A protein surface that mixes exposed strand backbone, hydrophobic side chains and a charged carboxylate poses an awkward chemical problem. A binder must cover the nonpolar parts while replacing the hydrogen bonds that the polar parts would otherwise make with water. The site considered here was of this kind, and lay on a DUF6916 domain-containing protein from Sphingomonas, of which the sequence may represent a single domain. All structures and binding effects described below were computed, and none was measured.

The target sequence was: MTELLTSAMFTPHIGSAFSVRMHEYEDVLTLVEVGDLPHGLPSEAREPFTLLFKGASTSILFDQQILALEHPVLGVTEIMLTPCGRDSGGGCFHYEAVFN

The starting binder, a nanobody of 125 residues, was: QVQLVESGGGVVQTGDSLMLSCTVSGHTLSISSAGWFRQTPRKQREFVAAITSSRGIPIYGNSVKGRFTVSRDNAKNMVYLRMNSLKPEDTAVYFCAVLASRFVIITEPELYNYWGQGTQVTVSS

The predicted pose of the binder on its target:
């Protein structure tokens, strides 16, 4: 089943945890923001949006790649995540997904 | 045989700049994350900077952010650390390290696969 992802699918889950694993590396990513990016193009196209996640690890950073994120309601969603920041004081890493 | 050789260390003055280089042999850097750590006597190795293999995204320790720049040259199999606005507290032995994974960066020294012998940087007041 190939469905187009939309911001509305994620908005109810702000604050909830997504699990990620790549080989032996794993983290828990909390969805902290869903941002809509209207562009004024034909309404038939999906509105662009972003997701912002905060990982729990302070020592493991996933580089830019497609990651399988597991959520109890949404199931497994494959998302291109890009590191975009870090909490101060050596804290957790932040990740962004952009959907155009 | 994987070998990492640091160069470019030396004695400099507060406020000076210095460039460290790390030559990697026996391993292809383009498929690895690379990092720099430093150590003073009686302390554990401190994370300084690291850079990913795919997009070359740099990560810095809080004490060096804004002053140091990490970079890589995959064609030459080299990693660099440019250190600006040096302070006496930057005095340390600097180590290059490589993690045999292109998809993660780890700030914990004990998880890195390969290490150089280190190069001394001394910053006079």
């Amino acid at each position: 089943m190939t469905e187009l992802l939309t911001s509305a699918m994620f908005t109810p889950h702000i604050g909830s945890a997504f699990s990620v694993r790549m080989h032996e590396y794993e983290d828990v990513l909390t969805l902290v923001e869903v941002g809509d990016l209207p562009h004024g193009l034909p309404s038939e196209a999906r509105e662009p949006f972003t997701l912002l996640f905060k990982g729990a690890s302070t020592s493991i950073l996933f580089d830019q790649q497609i990651l399988a994120l597991e959520h109890p309601v949404l199931g497994v969603t494959e998302i291109m995540l890009t590191p975009c920041g870090r909490d101060s004081g050596g804290g957790c890493f932040h990740y962004e997904a952009v959907f155009n | 045989q994987v070998q990492l050789v640091e160069s470019g260390g030396g004695v400099v003055q507060t406020g000076d700049s210095l460039m460290l280089s790390c030559t990697v042999s026996g391993h292809t850097l383009s498929i690895s994350s690379a990092g720099w750590f430093r150590q003073t006597p009686r302390k554990q190795r401190e994370f300084v900077a690291a850079i990913t293999s795919s997009r070359g995204i740099p990560i810095y320790g809080n004490s060096v952010k804004g002053r140091f720049t990490v970079s890589r040259d995959n064609a030459k199999n080299m990693v660099y650390l440019r250190m600006n606005s040096l302070k006496p507290e930057d005095t340390a032995v600097y180590f290059c390290a490589v993690l045999a994974s292109r998809f993660v960066i780890i700030t914990e020294p004990e998880l890195y696969n390969y290490w150089g012998q280190g190069t001394q940087v001394t910053v006079s007041s």

Residues are numbered sequentially along each chain, without an antibody numbering scheme. In the starting model, the nanobody's CDR3 ran alongside a target strand, with F103, I105 and T107 making backbone hydrogen bonds to target D63, L61 and S59, respectively. CDR2 approached target D63, Q64, L61 and P83, while framework residue N62 rested against target G89. The starting design served as the first lead. Each variant was made from the current lead, and its substitutions were carried forward only if it displaced that lead.

The S101T substitution added a methyl group to a CDR3 serine that only grazed target Y25. According to the prediction, the variant bound about as well as the current lead, and it was not kept. Threonine also made only marginal contact with Y25, so the extra methyl apparently found little to bury in this setting.

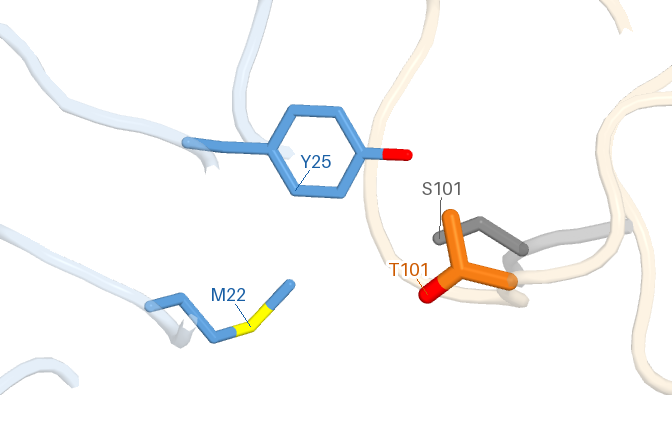
S101T near target M22 and Y25, with the old side chain in gray, the new one in orange and target residues in blue. These views use one predicted model apiece and draw its polar contacts as dashes; the text follows the consensus of the predictions, so the two can differ.

V104I/I106T altered two CDR3 residues: V104, which packed against target Y25 and F62, and I106, which lay at the fringe of target Y25, S59 and I60. The pair appeared to raise predicted affinity, and this variant became the current lead. I104 kept the aromatic contacts with a slightly larger side chain, while T106 formed a hydrogen bond to the backbone of S59. Fuller packing and a new polar partner were both plausible benefits, but their contributions could not be separated.

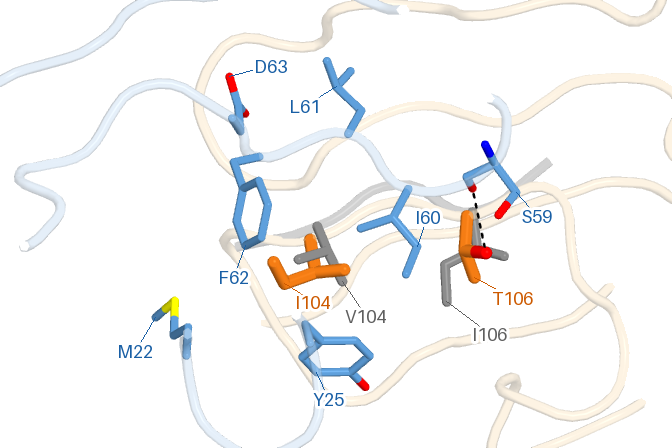
V104I/I106T beside target Y25, F62 and the S59 to D63 stretch.

R102P replaced a CDR3 arginine that had little contact with target D63. For this variant, computed binding held steady, and the lead was unchanged. Proline was similarly peripheral. Although arginine can pair with aspartate, this one had formed no salt bridge, which probably explained why its charge was dispensable.

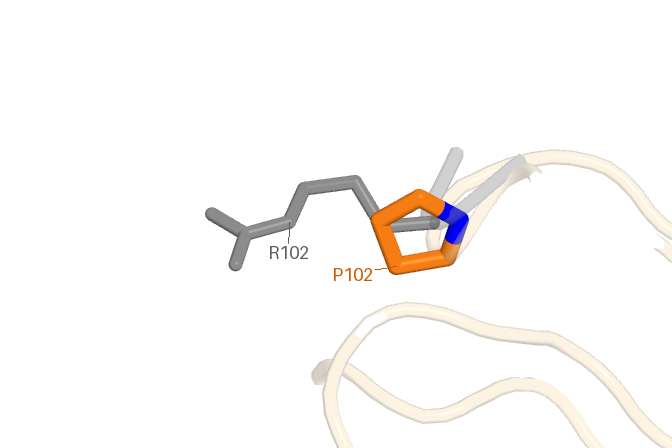
R102P, with no target residue close enough to be drawn.

In CDR2, T52S removed a methyl group from a threonine that packed against target D63 and hydrogen-bonded to it. The variant was predicted to bind better than the current lead and took its place. Serine itself scarcely reached D63. Elsewhere, binder F103 exchanged its packing against target Q65 for H23, and binder L111 gained contact with target I60. The smaller residue may have let CDR3 settle more favorably, since the local loss of a hydrogen bond did not explain the gain.

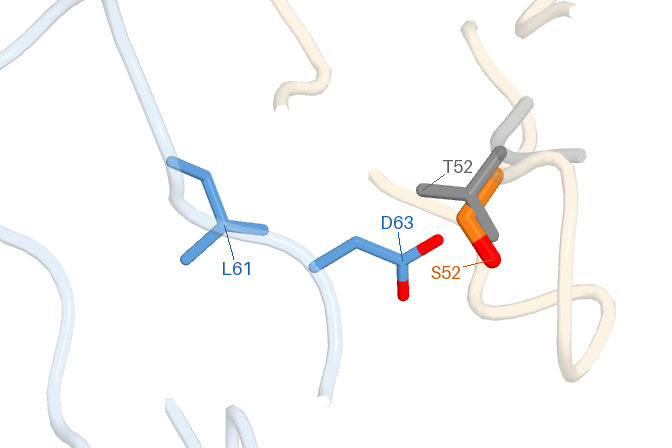
T52S beside target L61 and D63.

I104A shortened the binder isoleucine that now packed against target Y25, I60 and F62. It left modelled affinity far lower and was discarded. Alanine reached only Y25, and binder L111 also lost its contact with I60. A lone methyl group was presumably too small to fill the space among these hydrophobic side chains.

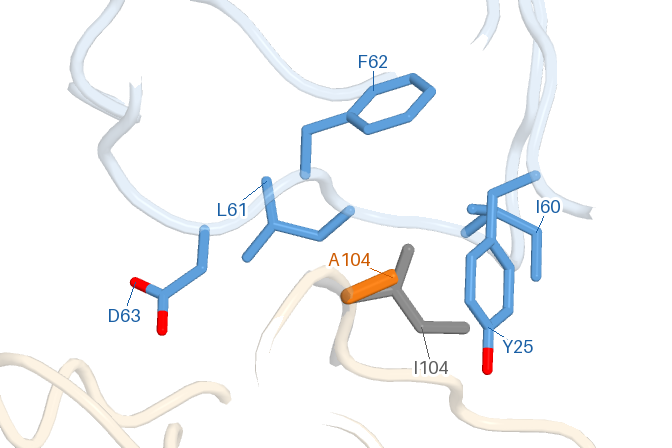
I104A with target Y25, I60 and F62.

S54K/L111A changed a CDR2 serine that hydrogen-bonded to target D63 and the CDR3 leucine that rested on target I60. Here predicted binding was lower, so neither substitution was retained. K54 bonded to D63 through its backbone, without forming a salt bridge, and A111 had no stable target contact. Hydrogen bonds from binder S53 to D63 and from binder E108 to target S59 also disappeared. Either substitution could have contributed to the decline.

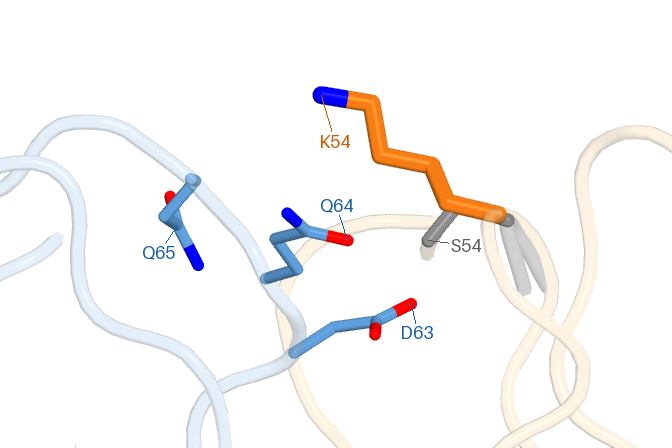
The S54K substitution near target D63, Q64 and Q65.

I104L exchanged the isoleucine lying against target Y25, I60 and F62 for its isomer. According to the prediction, this variant bound less well than the current lead, which stayed in place. Leucine kept those partners and added target M22. Binder L111 gained target Y25 and binder F103 shifted from target H23 to Q65, but the bond from binder S53 to target D63 was lost. Touching more residues was evidently not enough, and the position of the side-chain branch may have mattered more.

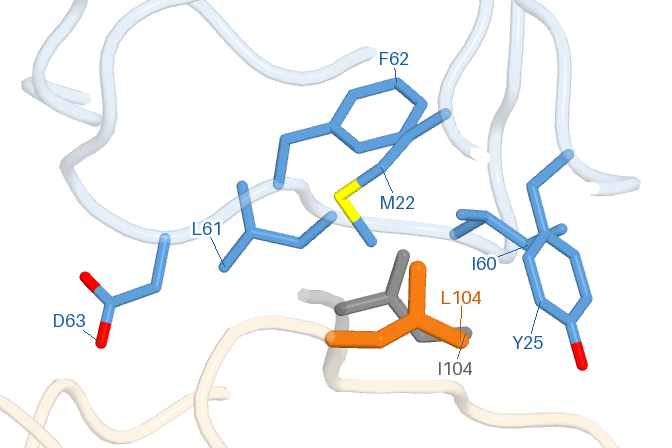
I104L among target M22, Y25, I60 and F62.

T106Q put a longer polar side chain in place of the binder threonine bonded to the backbone of target S59. Predicted affinity fell sharply, and the variant was set aside. No reliable binding geometry emerged, so its contacts could not be assigned. Glutamine may have been too long and flexible for a position that had accommodated the compact, β-branched isoleucine and threonine.

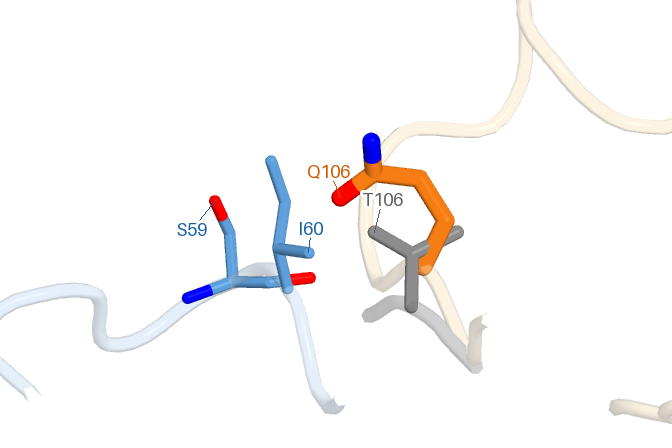
T106Q near target S59 and I60.

S52R/T107R introduced arginines at binder S52, which just brushed target D63, and T107, which packed against target S59 and paired with its backbone. Computed binding for this combination was much weaker, and it was rejected. R52 did make a salt bridge with D63, while R107 kept the backbone pairing and added a hydrogen bond to the backbone of target T58. However, binder S53 lost its bond to D63, and binder L111 left target I60. The new polar contacts apparently failed to repay the cost of accommodating and desolvating the large charged groups.

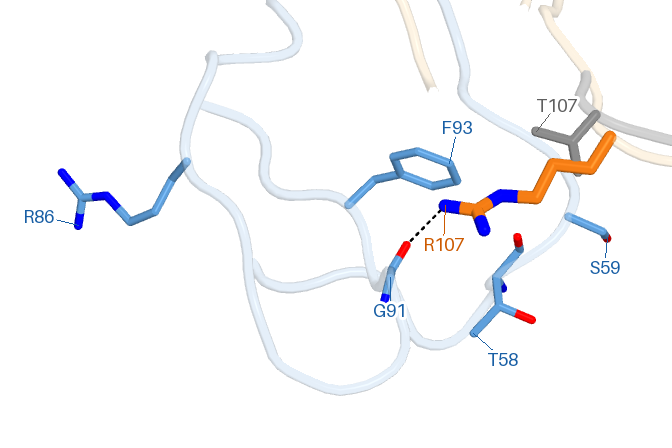
The T107R substitution with target T58, S59, R86 and F93.

S52T/I104P restored threonine at the CDR2 position bordering target D63 and placed proline where isoleucine met target Y25, I60 and F62. The variant was predicted to bind worse than the current lead and was not adopted. P104 retained those partners and T52 packed against target L61, D63 and P83, but the binder shifted on the target. Binder S33 and S54 gained hydrogen bonds to target D63 and Q64, respectively, whereas binder N62 lost target G89 and F103 lost its backbone bond with D63. Proline may have distorted the strand pairing, although the reversion at 52 could also have contributed.

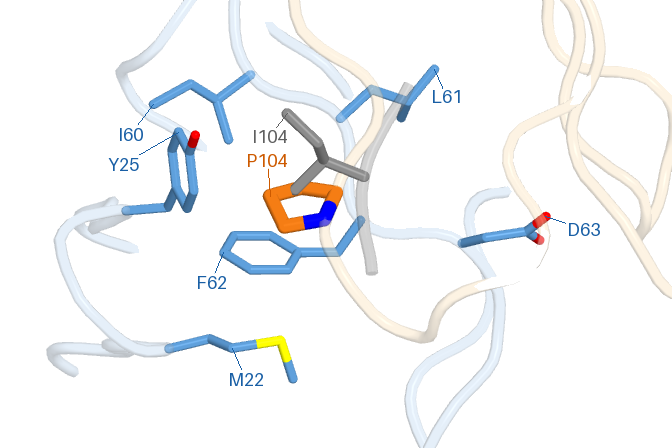
The I104P substitution beside target Y25, I60, F62 and D63.

P58T/S101T/F103V combined substitutions at a CDR2 proline without stable target contact, the serine grazing target Y25, and the phenylalanine packed against target M22 and H23. Together they appeared to increase modelled affinity, giving a new current lead. Binder T58 remained free of stable contact, but T101 now packed against Y25. V103 touched target M22, Y25 and F62 while preserving its backbone bonds to D63 and Q65. Closer packing around Y25 was a possible explanation, though no single substitution could be credited, and S101T alone had been neutral in the starting design.

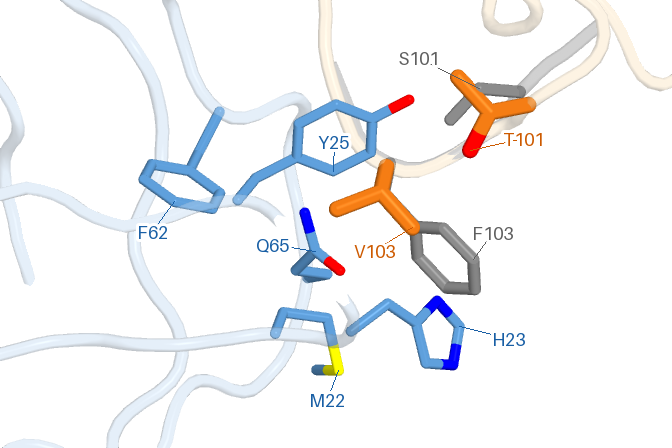
F103V and S101T with target M22, H23, Y25, F62 and Q65.

V103N/I104R placed polar side chains at binder V103, which touched target M22, Y25 and F62, and I104, which in this lead touched Y25, I60, L61 and F62. For this pair, predicted binding dropped steeply, and the lead was retained. N103 turned toward target D63 and the backbone of Q64, R104 packed only against I60, and binder T101 lost Y25. New contacts from binder S52 and I57 to D63 did not compensate. The likely cause was the loss of nonpolar cover over the target's aromatic residues.

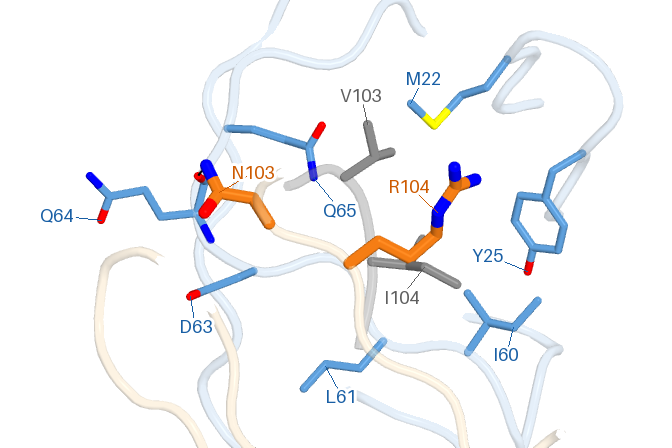
V103N/I104R with target M22, Y25, I60, D63 and Q64.

I104F substituted an aromatic ring for the binder isoleucine nestled against target Y25, I60, L61 and F62. According to the prediction, the variant bound far worse than the current lead, and it was dropped. Phenylalanine kept all of these partners except L61, but binder T101 and V103 both lost contact with Y25. The bulky ring may have crowded its neighbors away from the tyrosine.

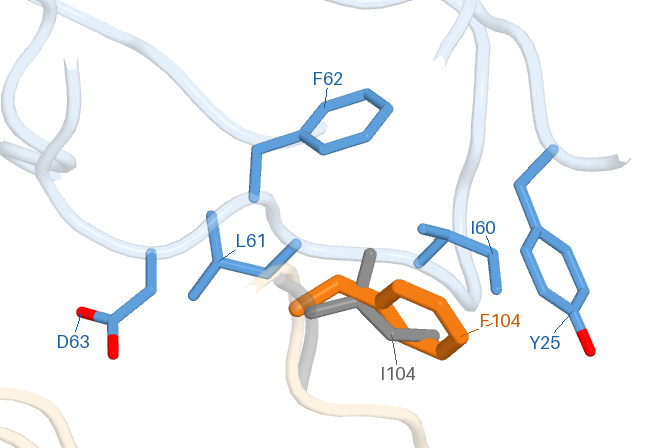
I104F against target Y25, I60, L61 and F62.

L111A, now made on its own, trimmed the CDR3 leucine that packed against target I60. It left computed affinity lower, so leucine was kept. Alanine made no lasting target contact, and binder T101 again lost target Y25. This suggested that L111 helped cover the hydrophobic patch, and that its removal could account for at least part of the earlier S54K/L111A result.

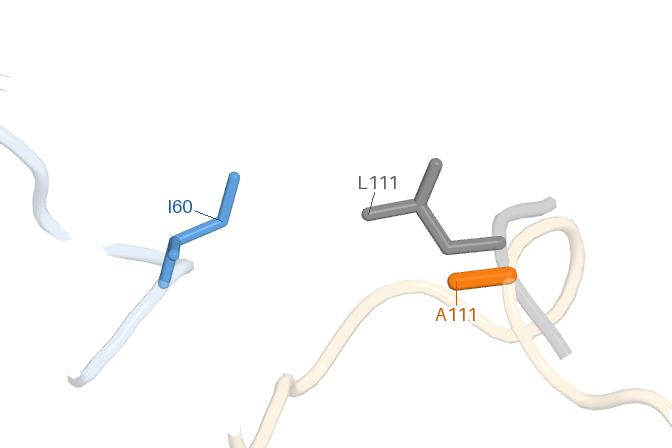
L111A near target I60.

S52L/I104P changed the binder serine at the edge of target D63 together with the isoleucine contacting target Y25, I60, L61 and F62. Predicted binding was far lower, and the variant went no further. The complex could not be modelled with confidence. Leucine beside a carboxylate and proline within the paired strand were both plausible liabilities, but no contacts were available to distinguish them.

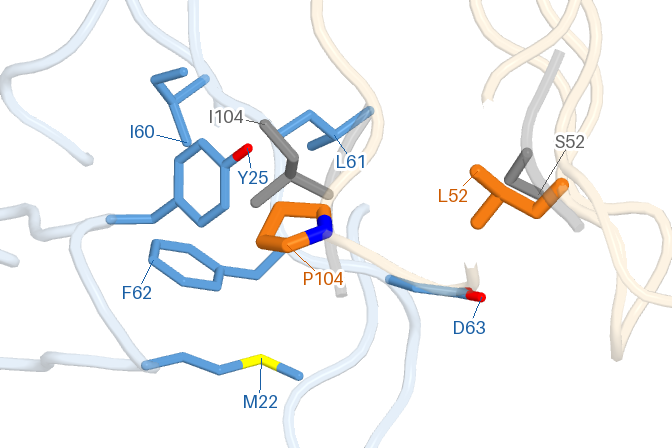
S52L/I104P with target Y25, I60, F62 and D63.

V103S/I104F made one CDR3 residue smaller and its neighbor larger, where valine had met target M22, Y25 and F62, and isoleucine Y25, I60, L61 and F62. The variant was predicted to bind less well than the current lead, which was retained. S103 kept its backbone bonds but packed only against M22, and F104 again missed L61. Binder T101 lost Y25, while L111 moved from I60 to Y25. The penalty was milder than for I104F alone, perhaps because serine left more room for the ring.

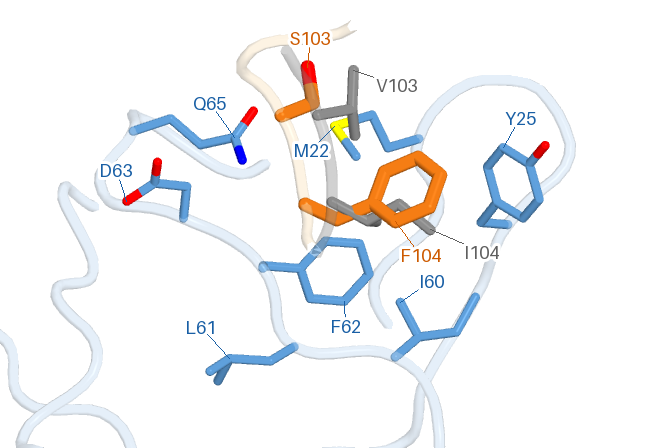
V103S/I104F among target M22, Y25, I60, F62 and Q65.

V103F returned phenylalanine to the binder position where valine packed against target M22, Y25 and F62. The reversion seemed to leave predicted affinity where it was, and valine stayed. F103 packed against M22 and H23, with the backbone bonds to D63 and Q65 intact. The position therefore appeared to accept either hydrophobic arrangement, making F103V alone an unlikely explanation for the gain from P58T/S101T/F103V.

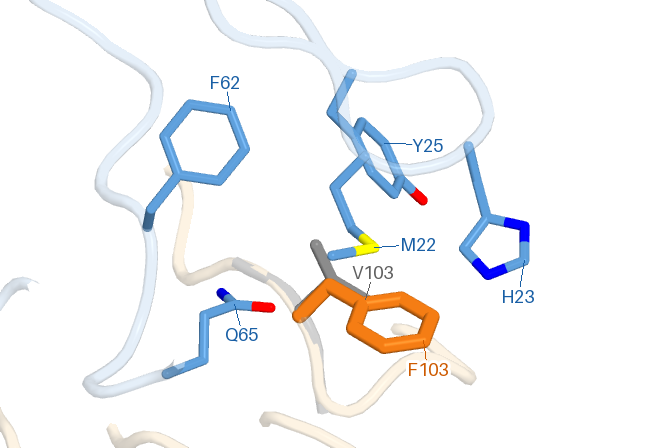
V103F with target M22, H23, Y25 and F62.

I57V/T101R/I104A altered binder I57, which rested on target P83, T101, which rested on Y25, and I104, which contacted Y25, I60, L61 and F62. For this variant, modelled binding was much lower, and the lead stood. V57 only skimmed L61 and P83, while R101 packed against target H23 and formed a salt bridge with E24. A104 kept only Y25, and binder V103 lost F62, although binder S53 and S54 gained backbone bonds to target D63. Since I104A alone had been very costly, lost hydrophobic packing probably outweighed any benefit from the polar additions.

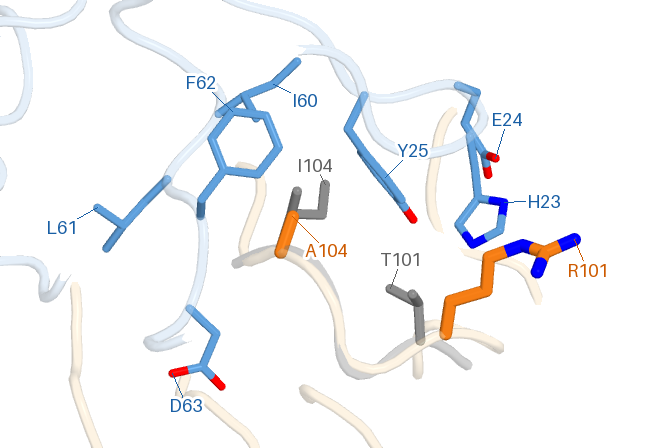
I104A and T101R with target H23, E24, Y25, I60 and F62.

The best design overall carried T52S/P58T/S101T/F103V/V104I/I106T and was predicted to bind far better than the starting nanobody, with a confidently modelled interface.

Its sequence was: QVQLVESGGGVVQTGDSLMLSCTVSGHTLSISSAGWFRQTPRKQREFVAAISSSRGITIYGNSVKGRFTVSRDNAKNMVYLRMNSLKPEDTAVYFCAVLATRVIITTEPELYNYWGQGTQVTVSS

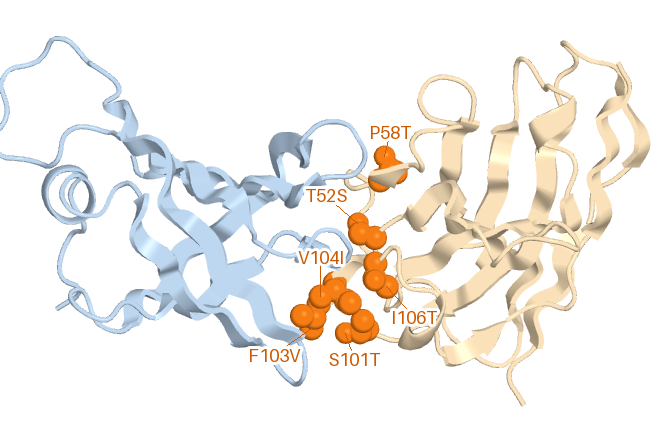
The whole final complex, with the target in pale blue, the binder in pale orange and the side chains that differ from the start as orange spheres.

The predictions favored a binder whose CDR3 paired with the target strand, using the backbones of positions 103, 105 and 107 to meet D63, L61 and S59, while its side chains covered the patch formed by M22, Y25, I60 and F62. Binder position 104 was the most demanding of those explored and favored isoleucine, with alanine, leucine and phenylalanine each lowering predicted affinity. Position 103 accepted valine or phenylalanine, 106 suited a compact threonine able to bond to the S59 backbone, and 111 favored leucine over alanine against I60. At 52, beside target D63, serine was preferred to threonine. Supporting contacts came from binder T101 on Y25, I105 on L61, E108 on S59, I57 on P83, I59 on F93, and N62 on the G89 and G90 loop.

The predictions argued against glutamine at 106 and against shrinking the hydrophobic side chains at 104 and 111. Variants with proline or arginine at 104, or bulky residues at 52, also fared poorly, although each carried another substitution. Neither variant that gained a salt bridge improved predicted binding, and both had given up hydrophobic contacts. What the models favored at this site was an intact strand pairing supported by closely fitted nonpolar side chains.